A tyrosine on one helix of the target, an IS110 family transposase from Bacillales, lay at the meeting point of a strand and a helix of the 63-residue minibinder examined here. Every structure and outcome below was computed rather than measured, and real binding may differ from these predictions.

The target sequence was: MKDTIKYVGLDVSKEKIAVAIADEGRDEPRYWGMISNTPEAVKKLMKKLGNGENLRVCYEAGPTGYALYRLFLTLNIHCMVIAPSLIPKKPGERIKTDRRDSVRLAQLYRAG

The starting binder was: GNPHRYRVSLYIPPDGAGLVERAERFIRQLEAVIAKLPPKDRKIYEEAKEEGEDMLEYFRRNQ

In silico complex, binder last:
């Protein structure tokens, strides 16, 4: 009875968080959905995703998400805060959706 | 070198081990990145560094 590790990418904006999951292994990450940017919504998401010991969450450092690390500390969930990268809007398609950014974050954390 | 070594990140283990040192490293790495950037590209890294400094103060207070 082994639970697999889930790498969770959080693309945090002022009011919303886009969520993607990359399971341990090599399967393609999946977009999970959008939640409110509130502690309550984040806690609810973590409980839905399973055993917190197997969750690995990451988000990009910045003014919209800087308090999230405190929440994950209180939940005993692994957290990685990633500095922003300079991603030009060319190709703009990757920057246009929070979905793609959350998927990329999950992939980055899983990759190492 | 390592294709990911230029990525700056701060790992926060659930047991809180080494948080002050990890935050200090995150800040130093961001300073090094900022020093190499033209002024127009610095803002997002300065904002990330501000979060790192807030983390460092928080971790020091809660040791």
């Amino acid at each position: 009875m082994k639970d697999t590790i889930k790498y969770v990418g959080l693309d945090v904006s002022k009011e919303k968080i886009a969520v993607a999951i990359a399971d341990e292994g090599r399967d393609e990450p999946r977009y999970w959905g959008m939640i409110s940017n509130t502690p309550e919504a984040v806690k609810k998401l973590m409980k839905k995703l399973g055993n917190g010991e197997n969750l690995r969450v990451c988000y990009e450092a910045g003014p919209t998400g800087y308090a999230l690390y405190r929440l994950f500390l209180t939940l005993n969930i692994h957290c990685m805060v990633i500095a922003p990268s300079l991603i030009p809007k060319k190709p703009g398609e990757r920057i246009k959706t929070d979905r793609r950014d959350s998927v990329r974050l999950a992939q980055l954390y899983r990759a190492g | 070198g390592n294709p990911h070594r230029y990525r700056v990140s701060l790992y926060i283990p659930p047991d809180g081990a080494g948080l002050v040192e990890r935050a200090e490293r995150f800040i130093r790495q961001l300073e090094a990145v900022i020093a190499k950037l033209p002024p127009k590209d610095r803002k997002i890294y300065e904002e990330a560094k501000e979060e790192g400094e807030d983390m460092l103060e928080y971790f020091r207070r809660n040791q």

That tyrosine, Y69, was contacted by binder residues I12, M55, Y58 and F59. The binder's strand paired with the target's through backbone hydrogen bonds from V8, L10 and I12 to target A83, V81 and C79, respectively. Its second helix ran from the target's P84–L86 loop to R70. Each variant was made from, and compared with, the best design so far, termed the reference.

For A48D/Y58R, the predicted verdict was a severely impaired binder. Both substitutions lay in the second helix. A48 had rested against target P84, and the aspartate kept that contact while reaching A83 and hydrogen bonding to Y66. Y58 had lain against target Y69 and R70, whereas the arginine left Y69 and brought its positive charge close to R70. Charge repulsion and the loss of aromatic packing plausibly outweighed the new bond, although the cost of partly burying an aspartate may have contributed.

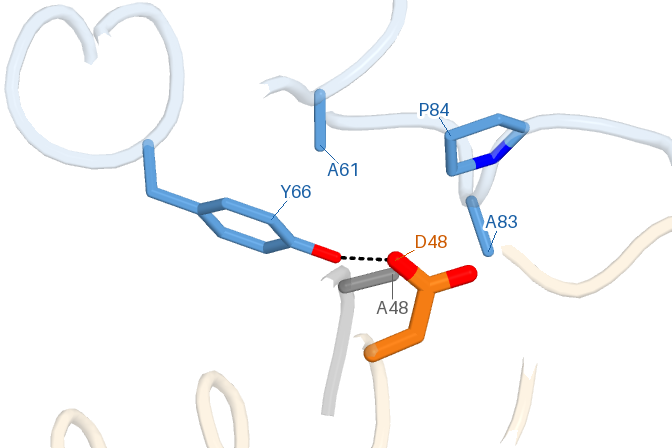
The A48D substitution near target A61, Y66, A83 and P84, with the old side chain in gray, the new one in orange and target residues in blue. Throughout, dashed lines are the polar contacts of just the one model drawn; the text goes by what most predictions agree on, which may be fewer bonds.

Predicted affinity following R5F/Y45Q turned out higher. In the binder's N-terminal loop, R5 had made no persistent contact, while the phenylalanine found the hydrophobic target residues I87 and L108. In the second helix, Y45 had covered target P84, S85 and L86. The glutamine retained L86 and formed a hydrogen bond to the backbone of P84, a suitable partner for its amide. Either change could have accounted for the gain, and this variant became the reference.

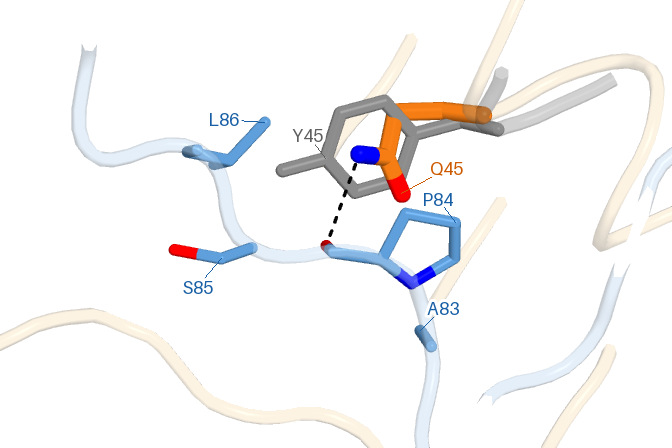
The Y45Q substitution beside target A83, P84, S85 and L86.

G16F/M55F tended to worsen modelled binding greatly, and no reliable complex was obtained. G16, in the loop after the binder's strand, had only grazed target L73, while M55 in the second helix had fitted against Y69 and V81. A rigid ring may not fit where flexible methionine did, but replacing a loop glycine could also have strained the backbone.

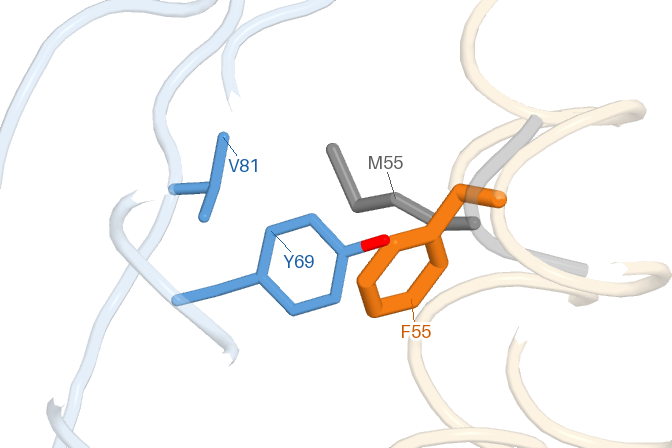
The M55F substitution near target Y69 and V81, with the variant superimposed on the earlier design's pose.

For L10I/P13N, the model expected binding to rise. The isoleucine preserved the backbone hydrogen bond between binder position 10 and target V81 and added side-chain packing against that valine. Because β-branched residues favor strands, it may also have steadied the pairing. The asparagine in the following loop made only glancing contact with target L73 and H78, and binder Y11 lost its contact with M80. The contacts pointed toward I10 without isolating its effect. Both substitutions were carried forward.

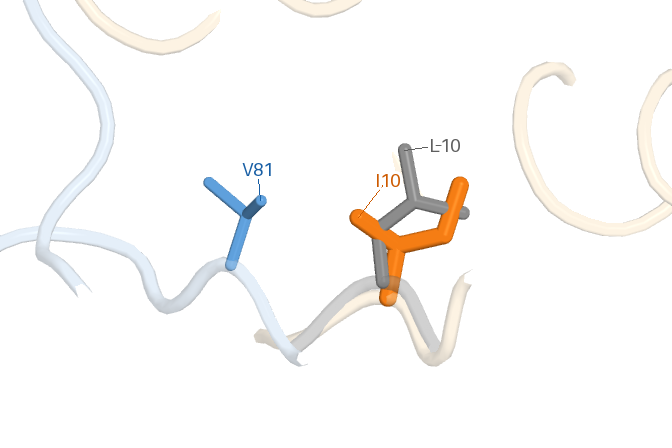
The L10I substitution opposite target V81.

With I12V/Y58P, predicted affinity was sharply lowered relative to the reference, and the binder could not be placed with confidence. I12, at the end of the strand, had nestled among target Y69, L73 and C79, and a shorter valine would probably fill that space less well. Proline at position 58 removed the ring that had covered target Y69 and R70 and was also likely to disrupt the second helix.

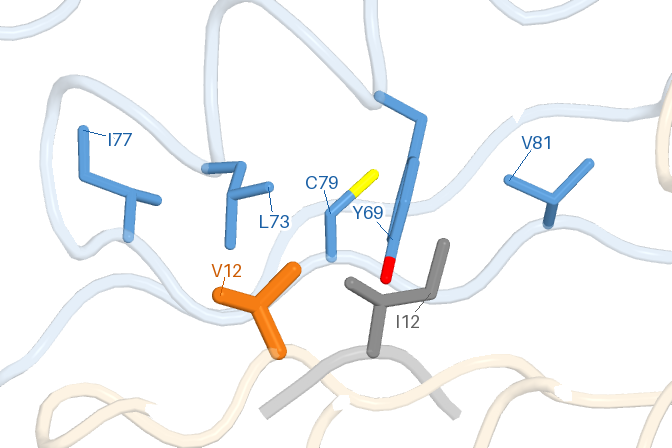
The I12V substitution among target Y69, L73, I77, C79 and V81.

S9T/Q45Y/D54E was harmful to predicted binding. On the strand, threonine touched target M80 and I82 just as serine had. The restored tyrosine at position 45 exchanged the hydrogen bond to the target's P84 backbone for one to the L86 backbone, and binder A48 lost contact with P84. Further along the helix, D54 had hydrogen bonded to target Y69 and formed a salt bridge with R70, but the glutamate scarcely reached either. Looser contact at both sites along the helix was a possible explanation.

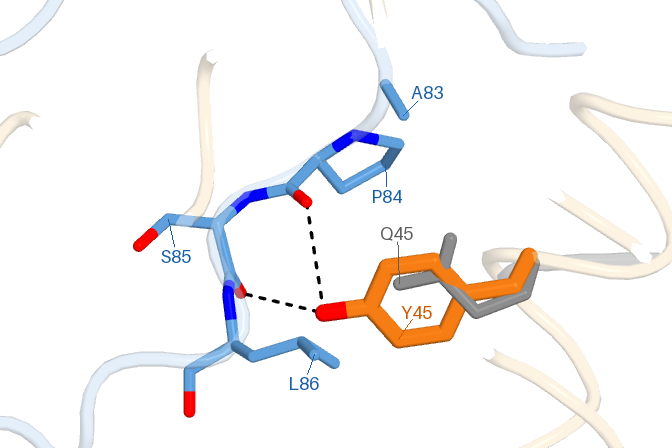
The Q45Y substitution beside target A83, P84, S85 and L86.

R7Q/I44N/F59Q was judged by the model to be a much poorer binder, with no dependable docking arrangement. In the reference, R7, just before the strand, formed a salt bridge with target E60 and a hydrogen bond to the A83 backbone. Glutamine could not supply that charge. In the second helix, I44 and F59 had presented nonpolar surfaces to target P84 and Y69, respectively, which the amides would presumably match less well.

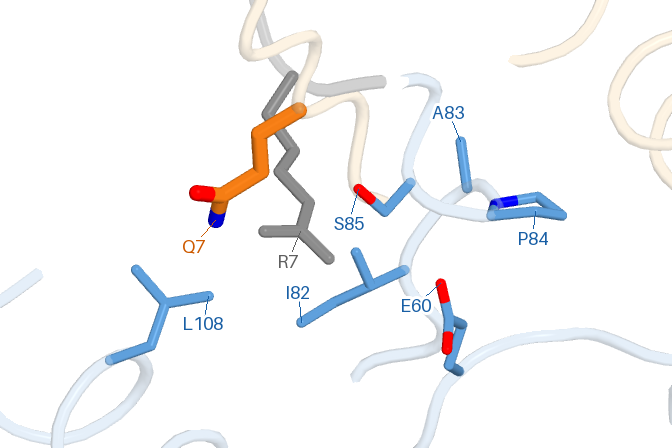
The R7Q substitution near target E60, I82, A83, P84, S85 and L108.

Modelled affinity after S9D/M55F proved far lower, and the binder's position was again uncertain. Aspartate, a poor strand former, put a charge where S9 had faced the hydrophobic target residues M80 and I82. M55F had now accompanied two large losses, suggesting that the space beside target Y69 and V81 disfavored the ring, although it was never tested alone.

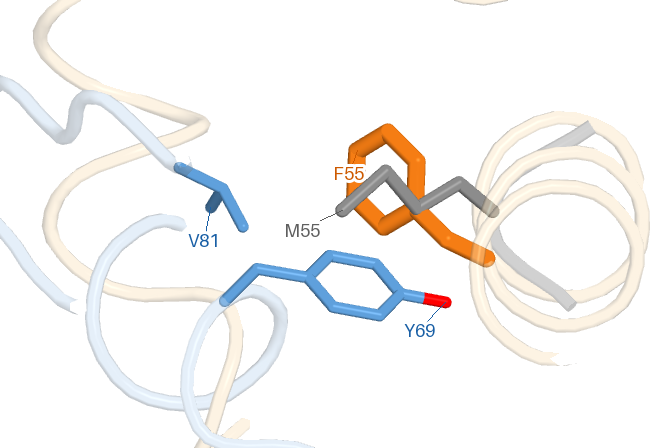
The M55F substitution beside target Y69 and V81, with the variant overlaid on the earlier design's pose.

P14E/F26I greatly weakened binding in the prediction, leaving no well-defined complex. P14 had sat against the target's N76–H78 loop, and glutamate would lack both its compact ring and its restraint on the backbone. F26, in the first helix, had merely brushed target A61, V81 and A83, so any cost of shrinking it may have arisen within the binder's own fold.

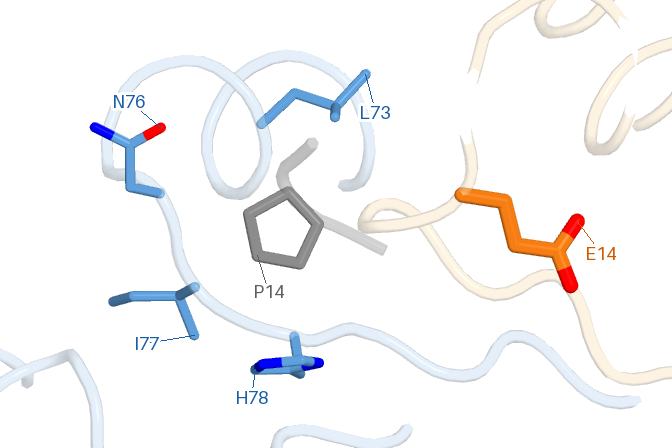
The P14E substitution near target L73, N76, I77 and H78, with the variant placed on the earlier design's pose.

For I12M/E51N, binding was expected to fall steeply, and no trustworthy structure of the complex emerged. Methionine kept position 12 hydrophobic but lacked the branched shape that had fitted target Y69, L73 and C79. E51 had reached from the second helix to hydrogen bond with target Y59 and the G62 backbone, a distance that the shorter asparagine may have been unable to span.

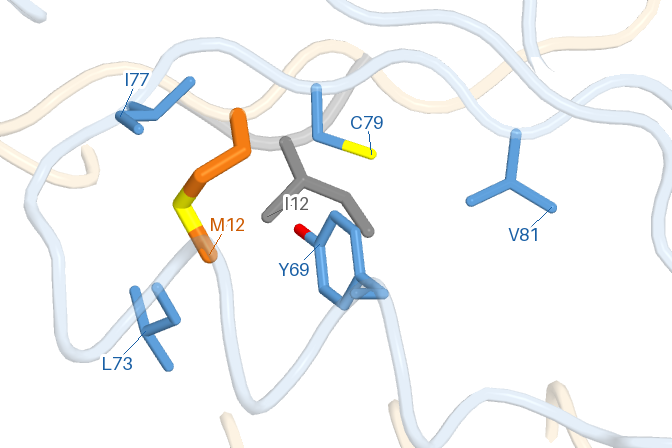
The I12M substitution among target Y69, L73, I77, C79 and V81.

Relative to the reference, S9T/N13P had a much reduced computed affinity and no convincing binding mode. The earlier contacts did not explain this. Threonine at strand position 9 had previously maintained contact with target M80 and I82, and proline had occupied loop position 13 in the starting binder. S9T had, however, now appeared in two unfavorable variants.

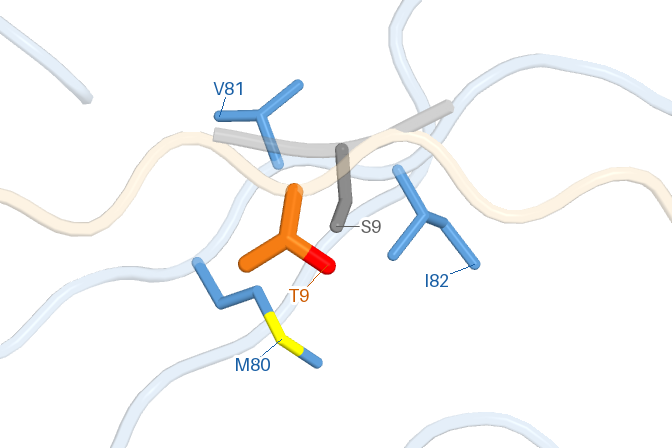
The S9T substitution opposite target M80, V81 and I82.

For predicted binding, I12Y/E47H/E51W was highly detrimental, and the model did not settle on a placement. Tyrosine was probably too large for the space I12 had occupied beside target Y69 and L73. In the second helix, histidine replaced a glutamate that had touched target P63, and tryptophan removed the carboxylate that had bonded to Y59 and G62. Smaller, unbranched and aromatic replacements for I12 had all fared badly, consistent with a close fit, though each came with other substitutions.

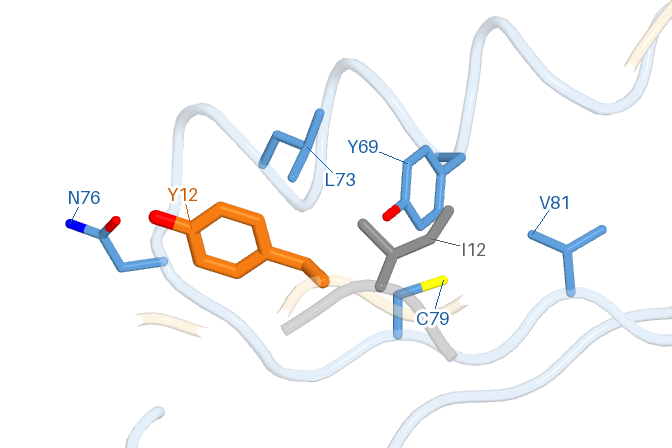
The I12Y substitution among target Y69, L73, N76, C79 and V81.

The prediction classed H4F/N13Q as a greatly impaired binder. H4, in the N-terminal loop, had touched target I87, whereas the phenylalanine found no lasting partner. The glutamine at loop position 13 settled against target H78, and binder F26 and L30 gained contact with A83. These modest changes did not account for so large a loss.

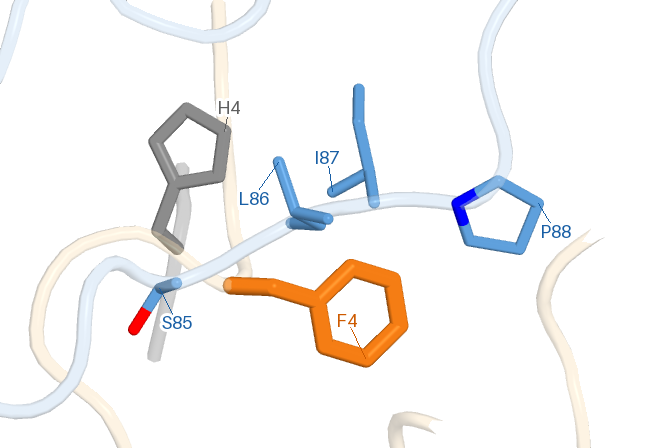
The H4F substitution near target S85, L86, I87 and P88, with the old binder superimposed on the new pose.

Predicted affinity following H4R/D15S was essentially unchanged. The arginine likewise lost target I87, and neither aspartate nor serine at loop position 15 engaged the target steadily. Binder D54 also lost a hydrogen bond to target Y69 and its salt bridge with R70. These contacts therefore seemed dispensable here, and the loss of I87 alone was unlikely to explain the preceding result. The reference was retained.

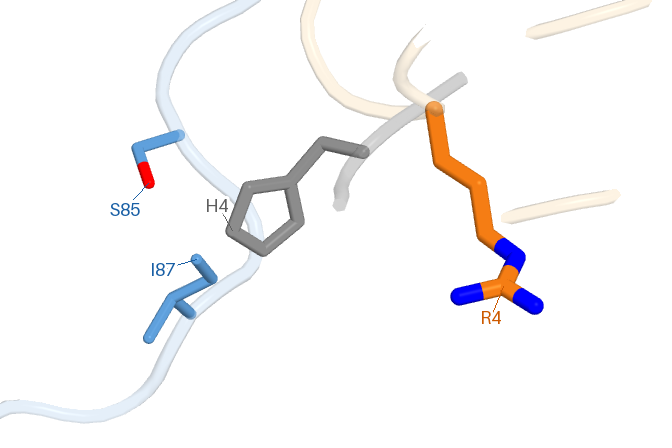
The H4R substitution near target S85 and I87.

N13T/I44P/D54E tended to improve modelled binding. The threonine rested against target H78, while binder Y11 shifted from H78 to M80. Proline preserved the contact between position 44 and target P84, and binder A48 gained contact with A83. The longer E54 kept a hydrogen bond to target Y69 and the salt bridge with R70, and added packing against Y66 and Y69. Since the same glutamate had hardly engaged the target in S9T/Q45Y/D54E, its value appeared to depend on the accompanying residues. All three substitutions entered the reference.

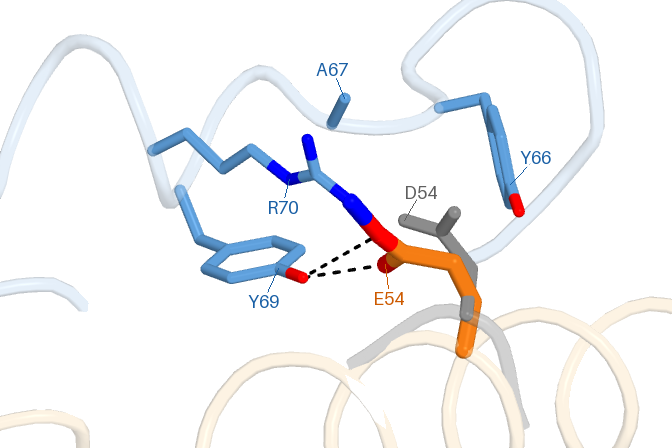
The D54E substitution beside target Y66, A67, Y69 and R70.

For R7Y/I10F, the model anticipated a large drop in binding. The tyrosine lay against target I82 and L108 but gave up the arginine's salt bridge with E60 and hydrogen bond to the A83 backbone. The phenylalanine kept the strand's backbone bond to target V81 but lost the side-chain packing. Binder Y6 took up contact with target L86 as binder L37 lost it. The added aromatic bulk apparently did not make up for the lost charge pairing and fit.

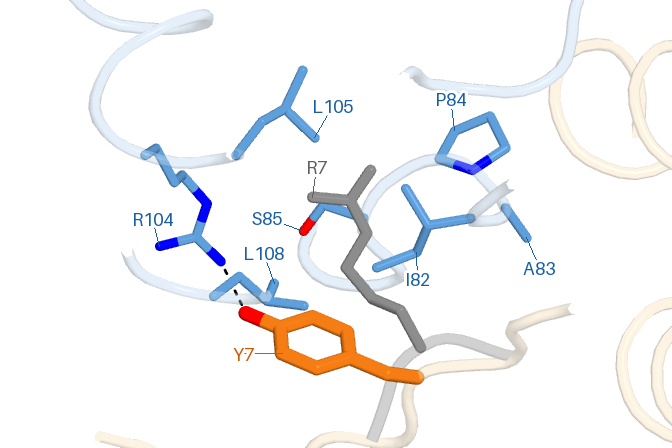
The R7Y substitution near target I82, A83, P84, S85, R104, L105 and L108.

The best design overall combined R5F/L10I/P13T/I44P/Y45Q/D54E. It had a confidently modelled interface and was predicted to bind far better than the starting binder, although F5 was no longer among its steady contacts.

Its sequence was: GNPHFYRVSIYITPDGAGLVERAERFIRQLEAVIAKLPPKDRKPQEEAKEEGEEMLEYFRRNQ

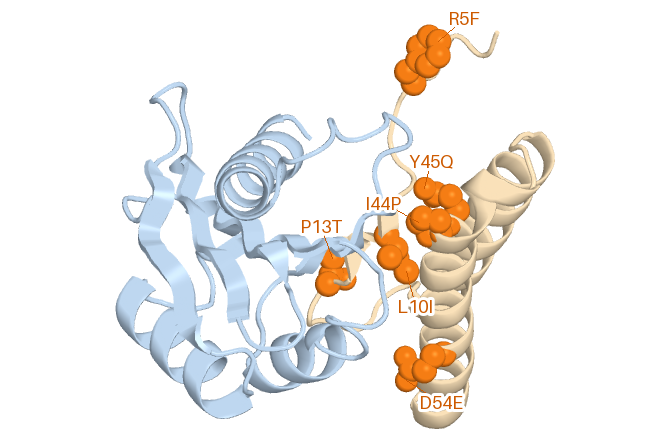
The final complex, with the target in pale blue, the binder in pale orange and side chains that differ from the start as orange spheres.

Taken together, the predictions favored a binder that paired its strand with target C79–A83 and covered Y69 with a helix, although no substitution was assessed alone. Along the strand, they favored serine at binder position 9 and isoleucine at 10 and 12, facing target V81 and the Y69/L73 patch. This segment was best flanked by R7, paired with target E60, and P14, set against the N76–H78 loop. In the helix, they favored compact nonpolar residues at 44 and 48, a glutamine at 45 for the target's P84 backbone, and glutamate at 51 for target Y59 and G62. An acidic residue at 54 complemented target R70, while binder M55, Y58 and F59 enclosed Y69. The changes to avoid, on this evidence, were aromatic rings at binder positions 10, 12 and 55, new negative charges at 9, 14 and 48, a positive charge or proline at 58, and removal of the charges at 7 and 51.